A binder for this site on an HTH domain-containing protein from Bacillales faces a mixed chemical problem. Proline, isoleucine and leucine offer nonpolar surface, but they lie among amides, histidine and basic side chains that need water or polar partners. All structures and effects on binding described here come from computational prediction, not from experiment.

Target sequence: MTDSSKFPVNRRRFTALEIRQLEASPNVLHMSEKAITYSPEFKVKALKGYQQGKPPQHIFIEAGFQLSIICNRKPNECLKRWRERTSRGTPR

Starting design, an 87-residue minibinder: QNISEKELNEKIIEVLRIFLRLDGGNHDAYLKKLSSEELRKFFSTLAEVYEKNSGLEEIKDPKKRKKYKKRLDKGIKLKKEVEKLLQ

The predicted pose of the binder on its target:
């Protein structure tokens, strides 16, 4: 028997209030119900803080994000993705 | 309770270390540079998120999920001990 009986983890949809709160952030370029598009300026700042040893969660908390809204794993996922793009020679 | 500020900070760092390492990070050098005020602020915010967070449900590999839960439970237990010291 395979693990097919497991349900996929449902992706959390942002409520209208959450979207308004996130769109007010200078670090958010665009919102949809399922995704945050972060500003390029925030990504650069986050990468610099990470290089200095700052935890991804701390970077996002200091930037004003509520991890209860965006999920506590999101900062690490973002930094991993942004670091991989930079290490492949993307300008930064 | 007669715990020094230094001893309290070390306990807070231990809790933060457990939660931060759930994603594999090692941030001890940075945490040791933070002031007591910065540590308490980060602790209160991060600890609440992990206690209320359902990130466990996002882990599909049963082995990884079990390991995550074990460390999460340890972190929550130590967080509660620290909170008693802060009263």
């Amino acid at each position: 028997m395979t693990d097919s009986s497991k349900f996929p983890v449902n992706r959390r949809r942002f409520t209208a209030l959450e979207i308004r709160q996130l769109e007010a952030s200078p670090n958010v370029l665009h919102m949809s119900e399922k995704a945050i598009t972060y500003s390029p300026e925030f990504k650069v700042k986050a990468l610099k803080g990470y290089q200095q040893g700052k935890p991804p969660q701390h970077i996002f908390i200091e930037a004003g994000f509520q991890l209860s809204i965006i999920c506590n794993r999101k900062p690490n996922e973002c930094l991993k993705r942004w670091r991989e793009r930079t290490s492949r020679g993307t300008p930064r | 309770q007669n715990i020094s500020e230094k001893e309290l900070n070390e306990k807070i760092i231990e809790v933060l270390r457990i939660f931060l390492r759930l994603d594999g990070g090692n941030h001890d050098a940075y945490l040791k540079k933070l002031s007591s005020e910065e540590l308490r602020k980060f602790f209160s915010t991060l600890a609440e998120v992990y206690e209320k967070n359902s990130g466990l449900e996002e882990i599909k590999d049963p082995k990884k999920r079990k390991k995550y839960k074990k460390r999460l439970d340890k972190g929550i237990k130590l967080k509660k001990e620290v909170e008693k010291l802060l009263q």

Substitutions are always in the binder, and target residues are labelled as such.

## Trial 1: position 49

The first substitution is V to A at position 49, where the helix 3 valine rests against target L67 and N72. The variant scores above the start and becomes the working design. Alanine still touches target L67, and its backbone hydrogen-bonds to target N72, suggesting that a smaller side chain allows a closer approach.

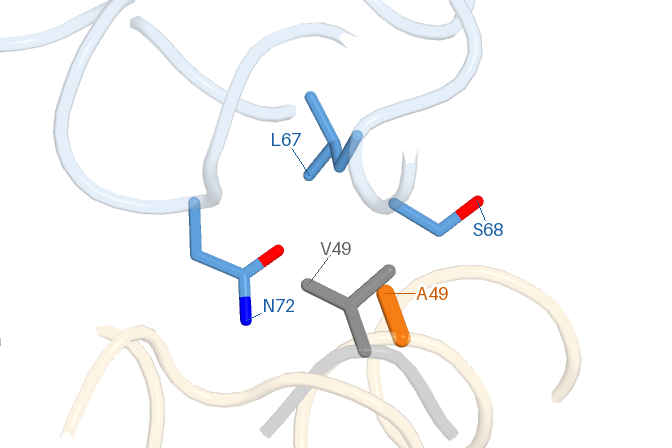
V to A at position 49 beside target L67, S68 and N72, with the old side chain gray, the new one orange and target residues blue. In every panel, a dashed line is a polar contact in that particular model; the text follows the consensus of the predictions, so the two can differ.

## Trial 2: position 76

I to L at position 76 changes a helix 4 residue with no lasting target contact. The prediction is essentially unchanged, and isoleucine stays. Leucine, similar in size and chemistry, also misses the target.

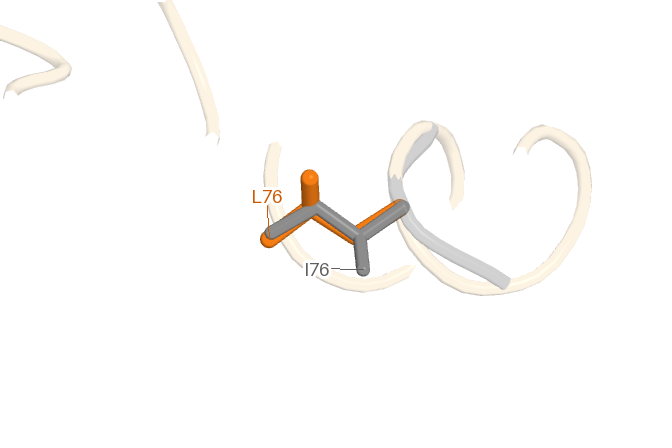
I to L at position 76, with no target residue near enough to draw.

## Trial 3: positions 23, 34 and 45

This trial combines D to E at position 23, L to M at position 34 and T to E at position 45. D23 touches target R73 and makes a backbone hydrogen bond with target N76, L34 meets target H58, and T45 meets target I61. The variant comes out ahead in the prediction, and all three are carried forward.

E23 lies against target R73 and N76 and forms a salt bridge with the arginine, while M34 and E45 keep the earlier partners. Binder E58 now sits near the like-charged target E77. Glutamate's extra reach at position 23 may help, but no substitution can be credited individually.

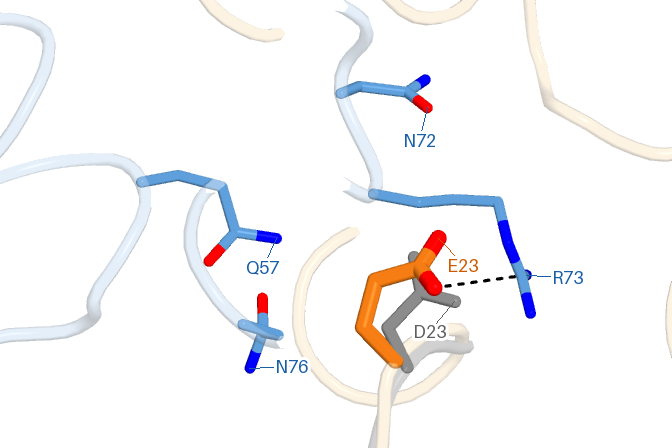
D to E at position 23 near target N72, R73 and N76, with the old binder laid onto the new pose.

## Trial 4: position 58

E to D at position 58 shortens a loop residue that pairs with target R73 but lies close to target E77. Aspartate scores above glutamate and enters the working design. It forms a salt bridge with target R11 instead, and the backbone of binder G55 gains a hydrogen bond to target R73. Escaping the repulsion and letting the loop settle may explain the gain.

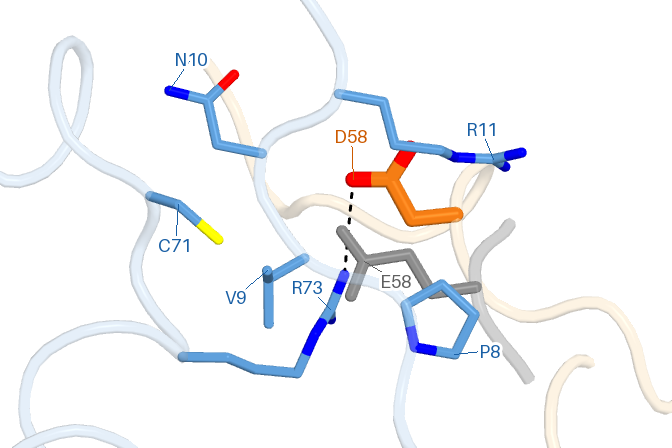
E to D at position 58 near target V9, R11 and R73.

## Trial 5: positions 20, 53 and 65

The substitutions are L to N at position 20, N to D at position 53 and R to K at position 65. L20 covers target P55 and Q57, N53 hydrogen-bonds to the backbone of target S68 and through its own backbone to target N72, and R65 has no regular partner. The combination falls far behind in the prediction and is dropped.

Contacts with target Q57 and S68 disappear at these positions, as does the binder G55 hydrogen bond. K65 remains unengaged, so the other two substitutions are the likelier causes.

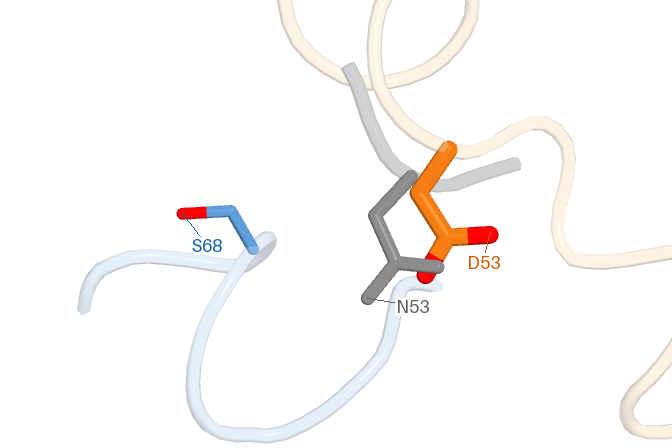
N to D at position 53 beside target S68.

## Trial 6: position 53

N to D at position 53 is now made alone, replacing the amide that bonds to the target S68 backbone. It scores below the working design. The backbone bond to target N72 survives, but the bond to target S68 and the one from binder G55 are lost. Asparagine can donate a hydrogen bond to a carbonyl and charged aspartate cannot, which probably accounts for the decline.

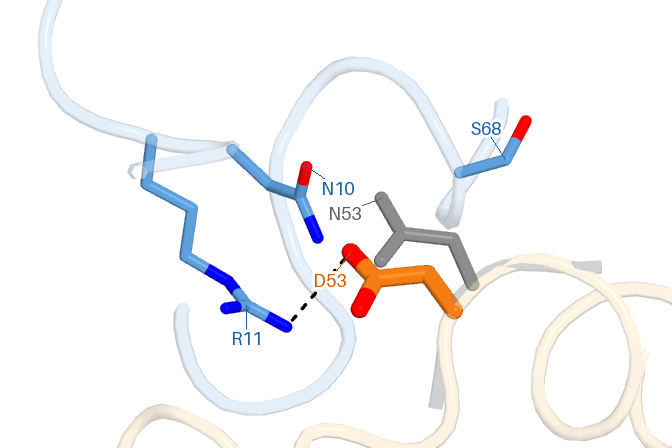
N to D at position 53 near target N10, R11 and S68.

## Trial 7: position 20

L to N at position 20, also alone, replaces the helix 1 leucine lying on target P55 and Q57. The prediction puts it behind, so leucine stays. Asparagine touches only the proline, and the binder G55 bond is lost. Binder H27 gains contacts with target Y50, K54 and P56, but these apparently cannot replace leucine's nonpolar cover.

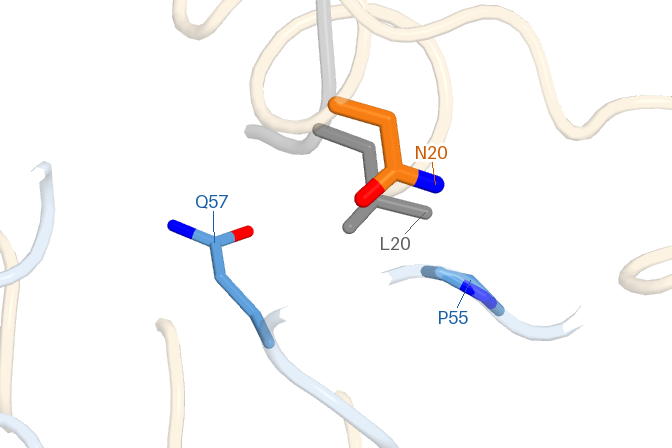
L to N at position 20 beside target P55 and Q57.

## Trial 8: positions 23, 45 and 58

E to Y at position 23 accompanies E to A at position 45 and D to Y at position 58. In the working design these acids meet target R73 and N76, target I61 and target R11, respectively. The variant scores below it and is set aside.

Y23 adds contact with target N72, A45 still reaches target I61, and Y58 leans on target R11 without a salt bridge. The binder G55 bond is lost. Removing acids from a partly basic site may be costly, though the effects are not separated here.

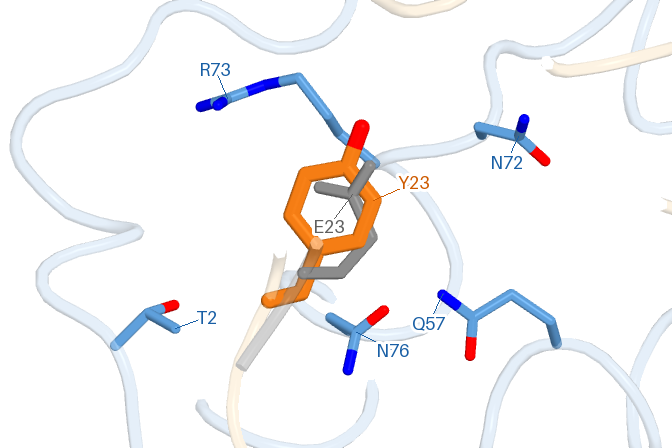
E to Y at position 23 near target N72, R73 and N76.

## Trial 9: position 19

F to I at position 19 alters a helix 1 residue that makes no consistent target contact. The design comes out far behind in the prediction, and phenylalanine is retained. Isoleucine also stays off the target, yet binder N53 and G55 lose their backbone bonds to target N72 and R73, while binder Y30 gains a hydrogen bond to target H58. The ring may support the fold that positions these residues.

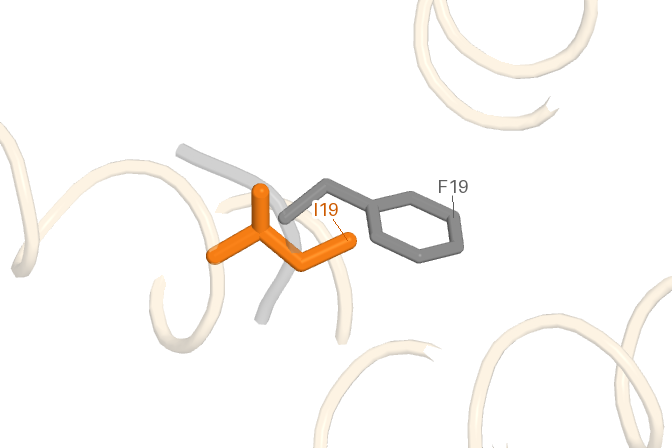
F to I at position 19, with no target residue within drawing range.

## Trial 10: positions 45, 58 and 68

This variant has E to L at position 45, D to G at position 58 and Y to W at position 68. E45 touches target I61, D58 pairs with target R11, and Y68 grazes target R73. It scores about level with the working design and is not adopted.

L45 keeps the target I61 contact, G58 only brushes target R73, and W68 has no stable partner. The salt bridge seems dispensable, unless another substitution offsets its loss.

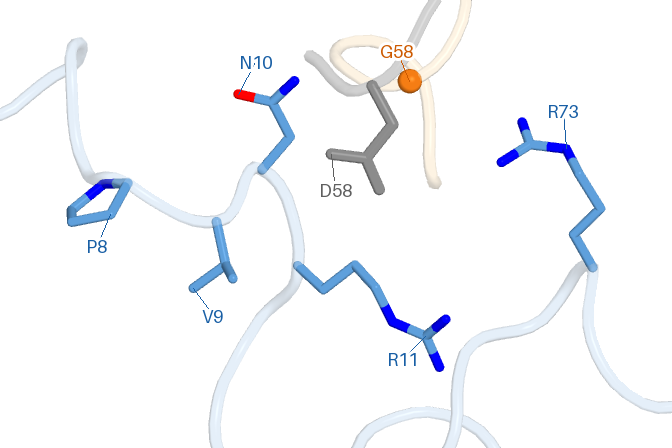
D to G at position 58 near target V9, R11 and R73.

## Trial 11: position 48

E to N at position 48 removes a helix 3 charge that has no persistent target contact. Neither version comes out ahead in the prediction, so glutamate remains. Asparagine is equally uninvolved, consistent with a tolerant position.

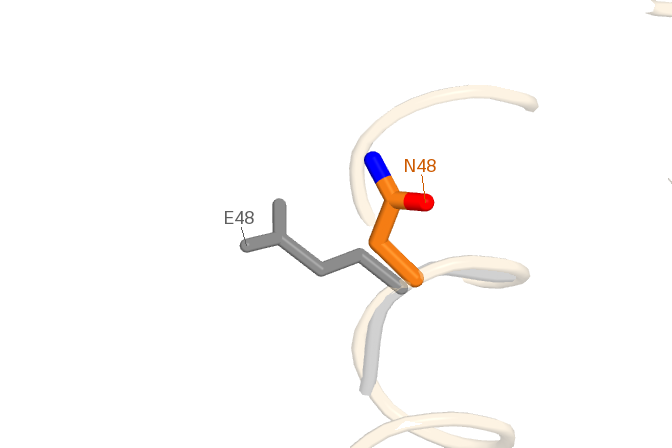
E to N at position 48, with no target residue close enough to show.

## Trial 12: position 57

E to Y at position 57 replaces a loop residue with no regular target partner. Tyrosine scores below glutamate and is discarded. It finds no partner either, although binder Y30 gains contact with target H58 and the binder G55 bond disappears. The ring may disturb the loop, but direct contacts do not explain the result.

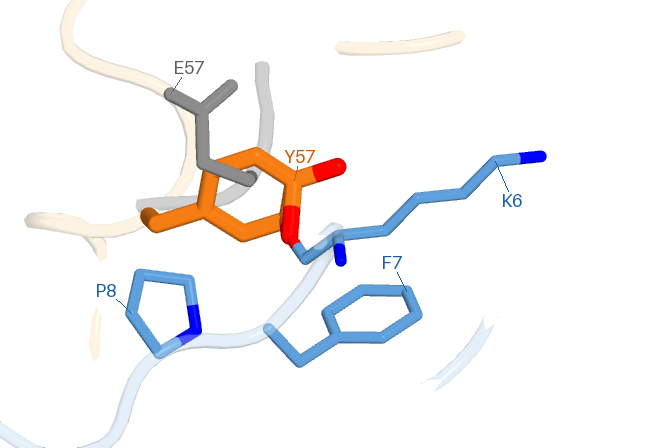
E to Y at position 57 near target K6, F7 and P8.

## Trial 13: position 42

F to Y at position 42 adds a hydroxyl to the helix 3 ring seated against target P55, H58 and I61. This lands far below the working design. Y42 hydrogen-bonds to the target H58 backbone but leaves target P55, and the binder G55 bond is lost. Accommodating the hydroxyl probably displaces a well-fitted ring.

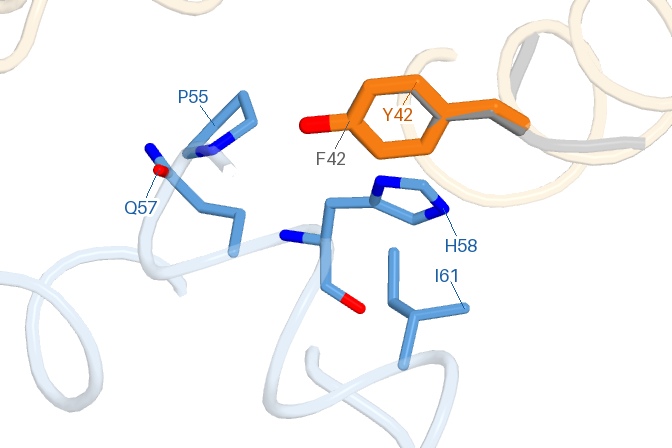
F to Y at position 42 among target P55, Q57, H58 and I61.

## Trial 14: positions 42, 45 and 49

F to Y at position 42 is joined by E to P at position 45 and A to G at position 49. The original residues together cover target P55, H58, I61 and L67. The prediction places this variant far behind, and none of the substitutions is kept.

Y42 again leaves target P55 and now touches target E62. P45 still meets target I61, while G49 trades target L67 for a backbone bond to target N72. Binder H27 and G55 lose their hydrogen bonds. Proline and glycine may weaken helix 3, but tyrosine alone already produces a large drop.

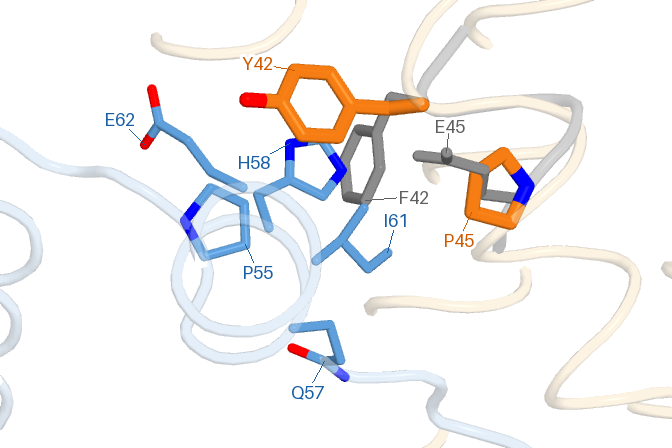
F to Y at position 42 and E to P at position 45 near target P55, H58, I61 and E62.

## Trial 15: position 30

Y to M at position 30 replaces the helix 2 ring spanning target G53, K54 and P55. Methionine scores below tyrosine, which stays. It keeps the first two contacts but misses the proline, suggesting that a broad aromatic face suits this loop better than a flexible chain.

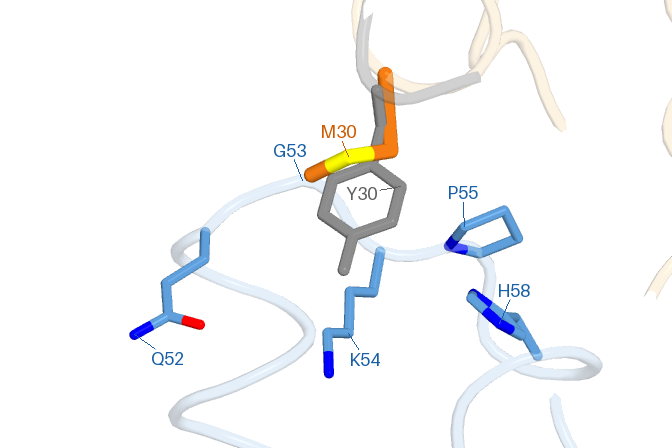
Y to M at position 30 beside target G53, K54 and P55.

## Trial 16: position 23

E to Y at position 23, now on its own, replaces the acid against target R73 and N76. The variant comes out far behind in the prediction and is not kept. Y23 retains both contacts and adds a hydrogen bond to target N72. Negative charge near the arginine may matter more, although the contacts do not explain why the drop exceeds that in trial 8.

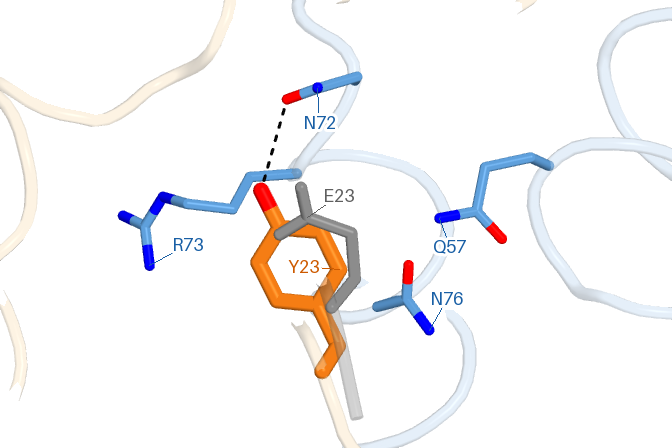
E to Y at position 23 beside target Q57, N72, R73 and N76.

## Trial 17: positions 23, 58 and 68

E to Q at position 23 comes with D to N at position 58 and Y to W at position 68. E23 touches target R73 and N76, D58 pairs with target R11, and Y68 skims target R73. The set scores far below the working design and is dropped.

Q23 loses target N76, N58 moves to target R73, W68 has no lasting contact, and the binder G55 bond is absent. Neutralizing both acids beside the target's arginines is a plausible cause.

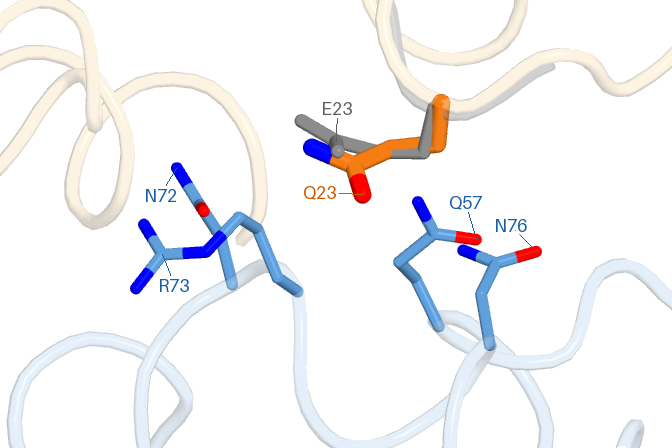
E to Q at position 23 near target N72, R73 and N76.

## Trial 18: position 58

D to N at position 58 alone neutralizes the partner of target R11. It scores on a par with the working design, so aspartate stays. N58 rests on target V9 without a salt bridge, suggesting that short length matters more here than charge. This also points to position 23, or the combination, as the problem in trial 17.

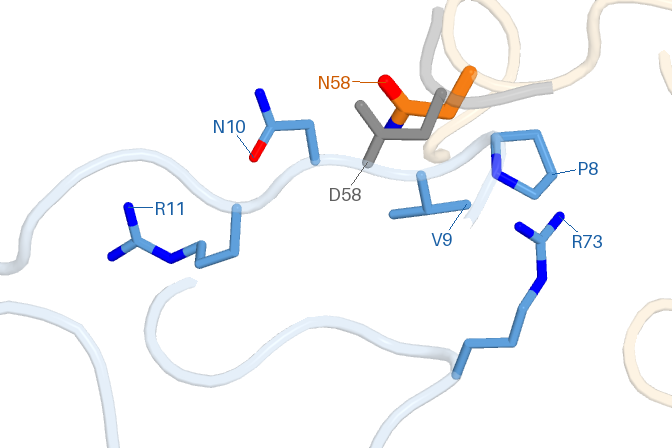
D to N at position 58 near target V9, R11 and R73.

## The final design

The best design overall is that of trial 4, which carries E23, M34, E45, A49 and D58. It scores far above the start, and its interface is predicted with confidence.

Final sequence: QNISEKELNEKIIEVLRIFLRLEGGNHDAYLKKMSSEELRKFFSELAEAYEKNSGLEDIKDPKKRKKYKKRLDKGIKLKKEVEKLLQ

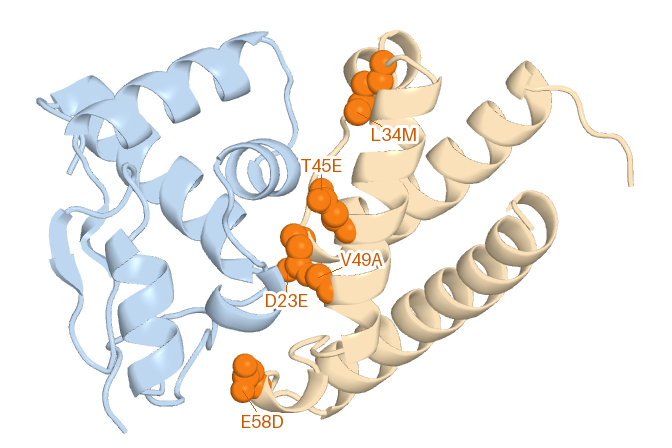
The final complex, with the target pale blue, the binder pale orange and side chains that differ from the start as orange spheres.

## What the target wants from a binder

The predictions favor nonpolar and aromatic cover around target P55, supplied by binder L20, Y30 and F42, with F42 also reaching target H58 and I61. They favor small A49 against target L67, an amide at position 53 for the target S68 backbone, and glutamate at position 23 beside target R73 and N76. Binder H27, M34, L46, Y50 and G55 also contribute contacts but are not tested individually. Position 58 suits a short side chain, either aspartate or asparagine, and position 45 reaches target I61 with varied side chains.

The predictions disfavor tyrosine at positions 23, 42 and 57, asparagine at 20, methionine at 30 and aspartate at 53. They also favor keeping F19, despite its lack of direct contact. An added hydrogen bond does not appear to compensate for lost packing or charge complementarity at this site.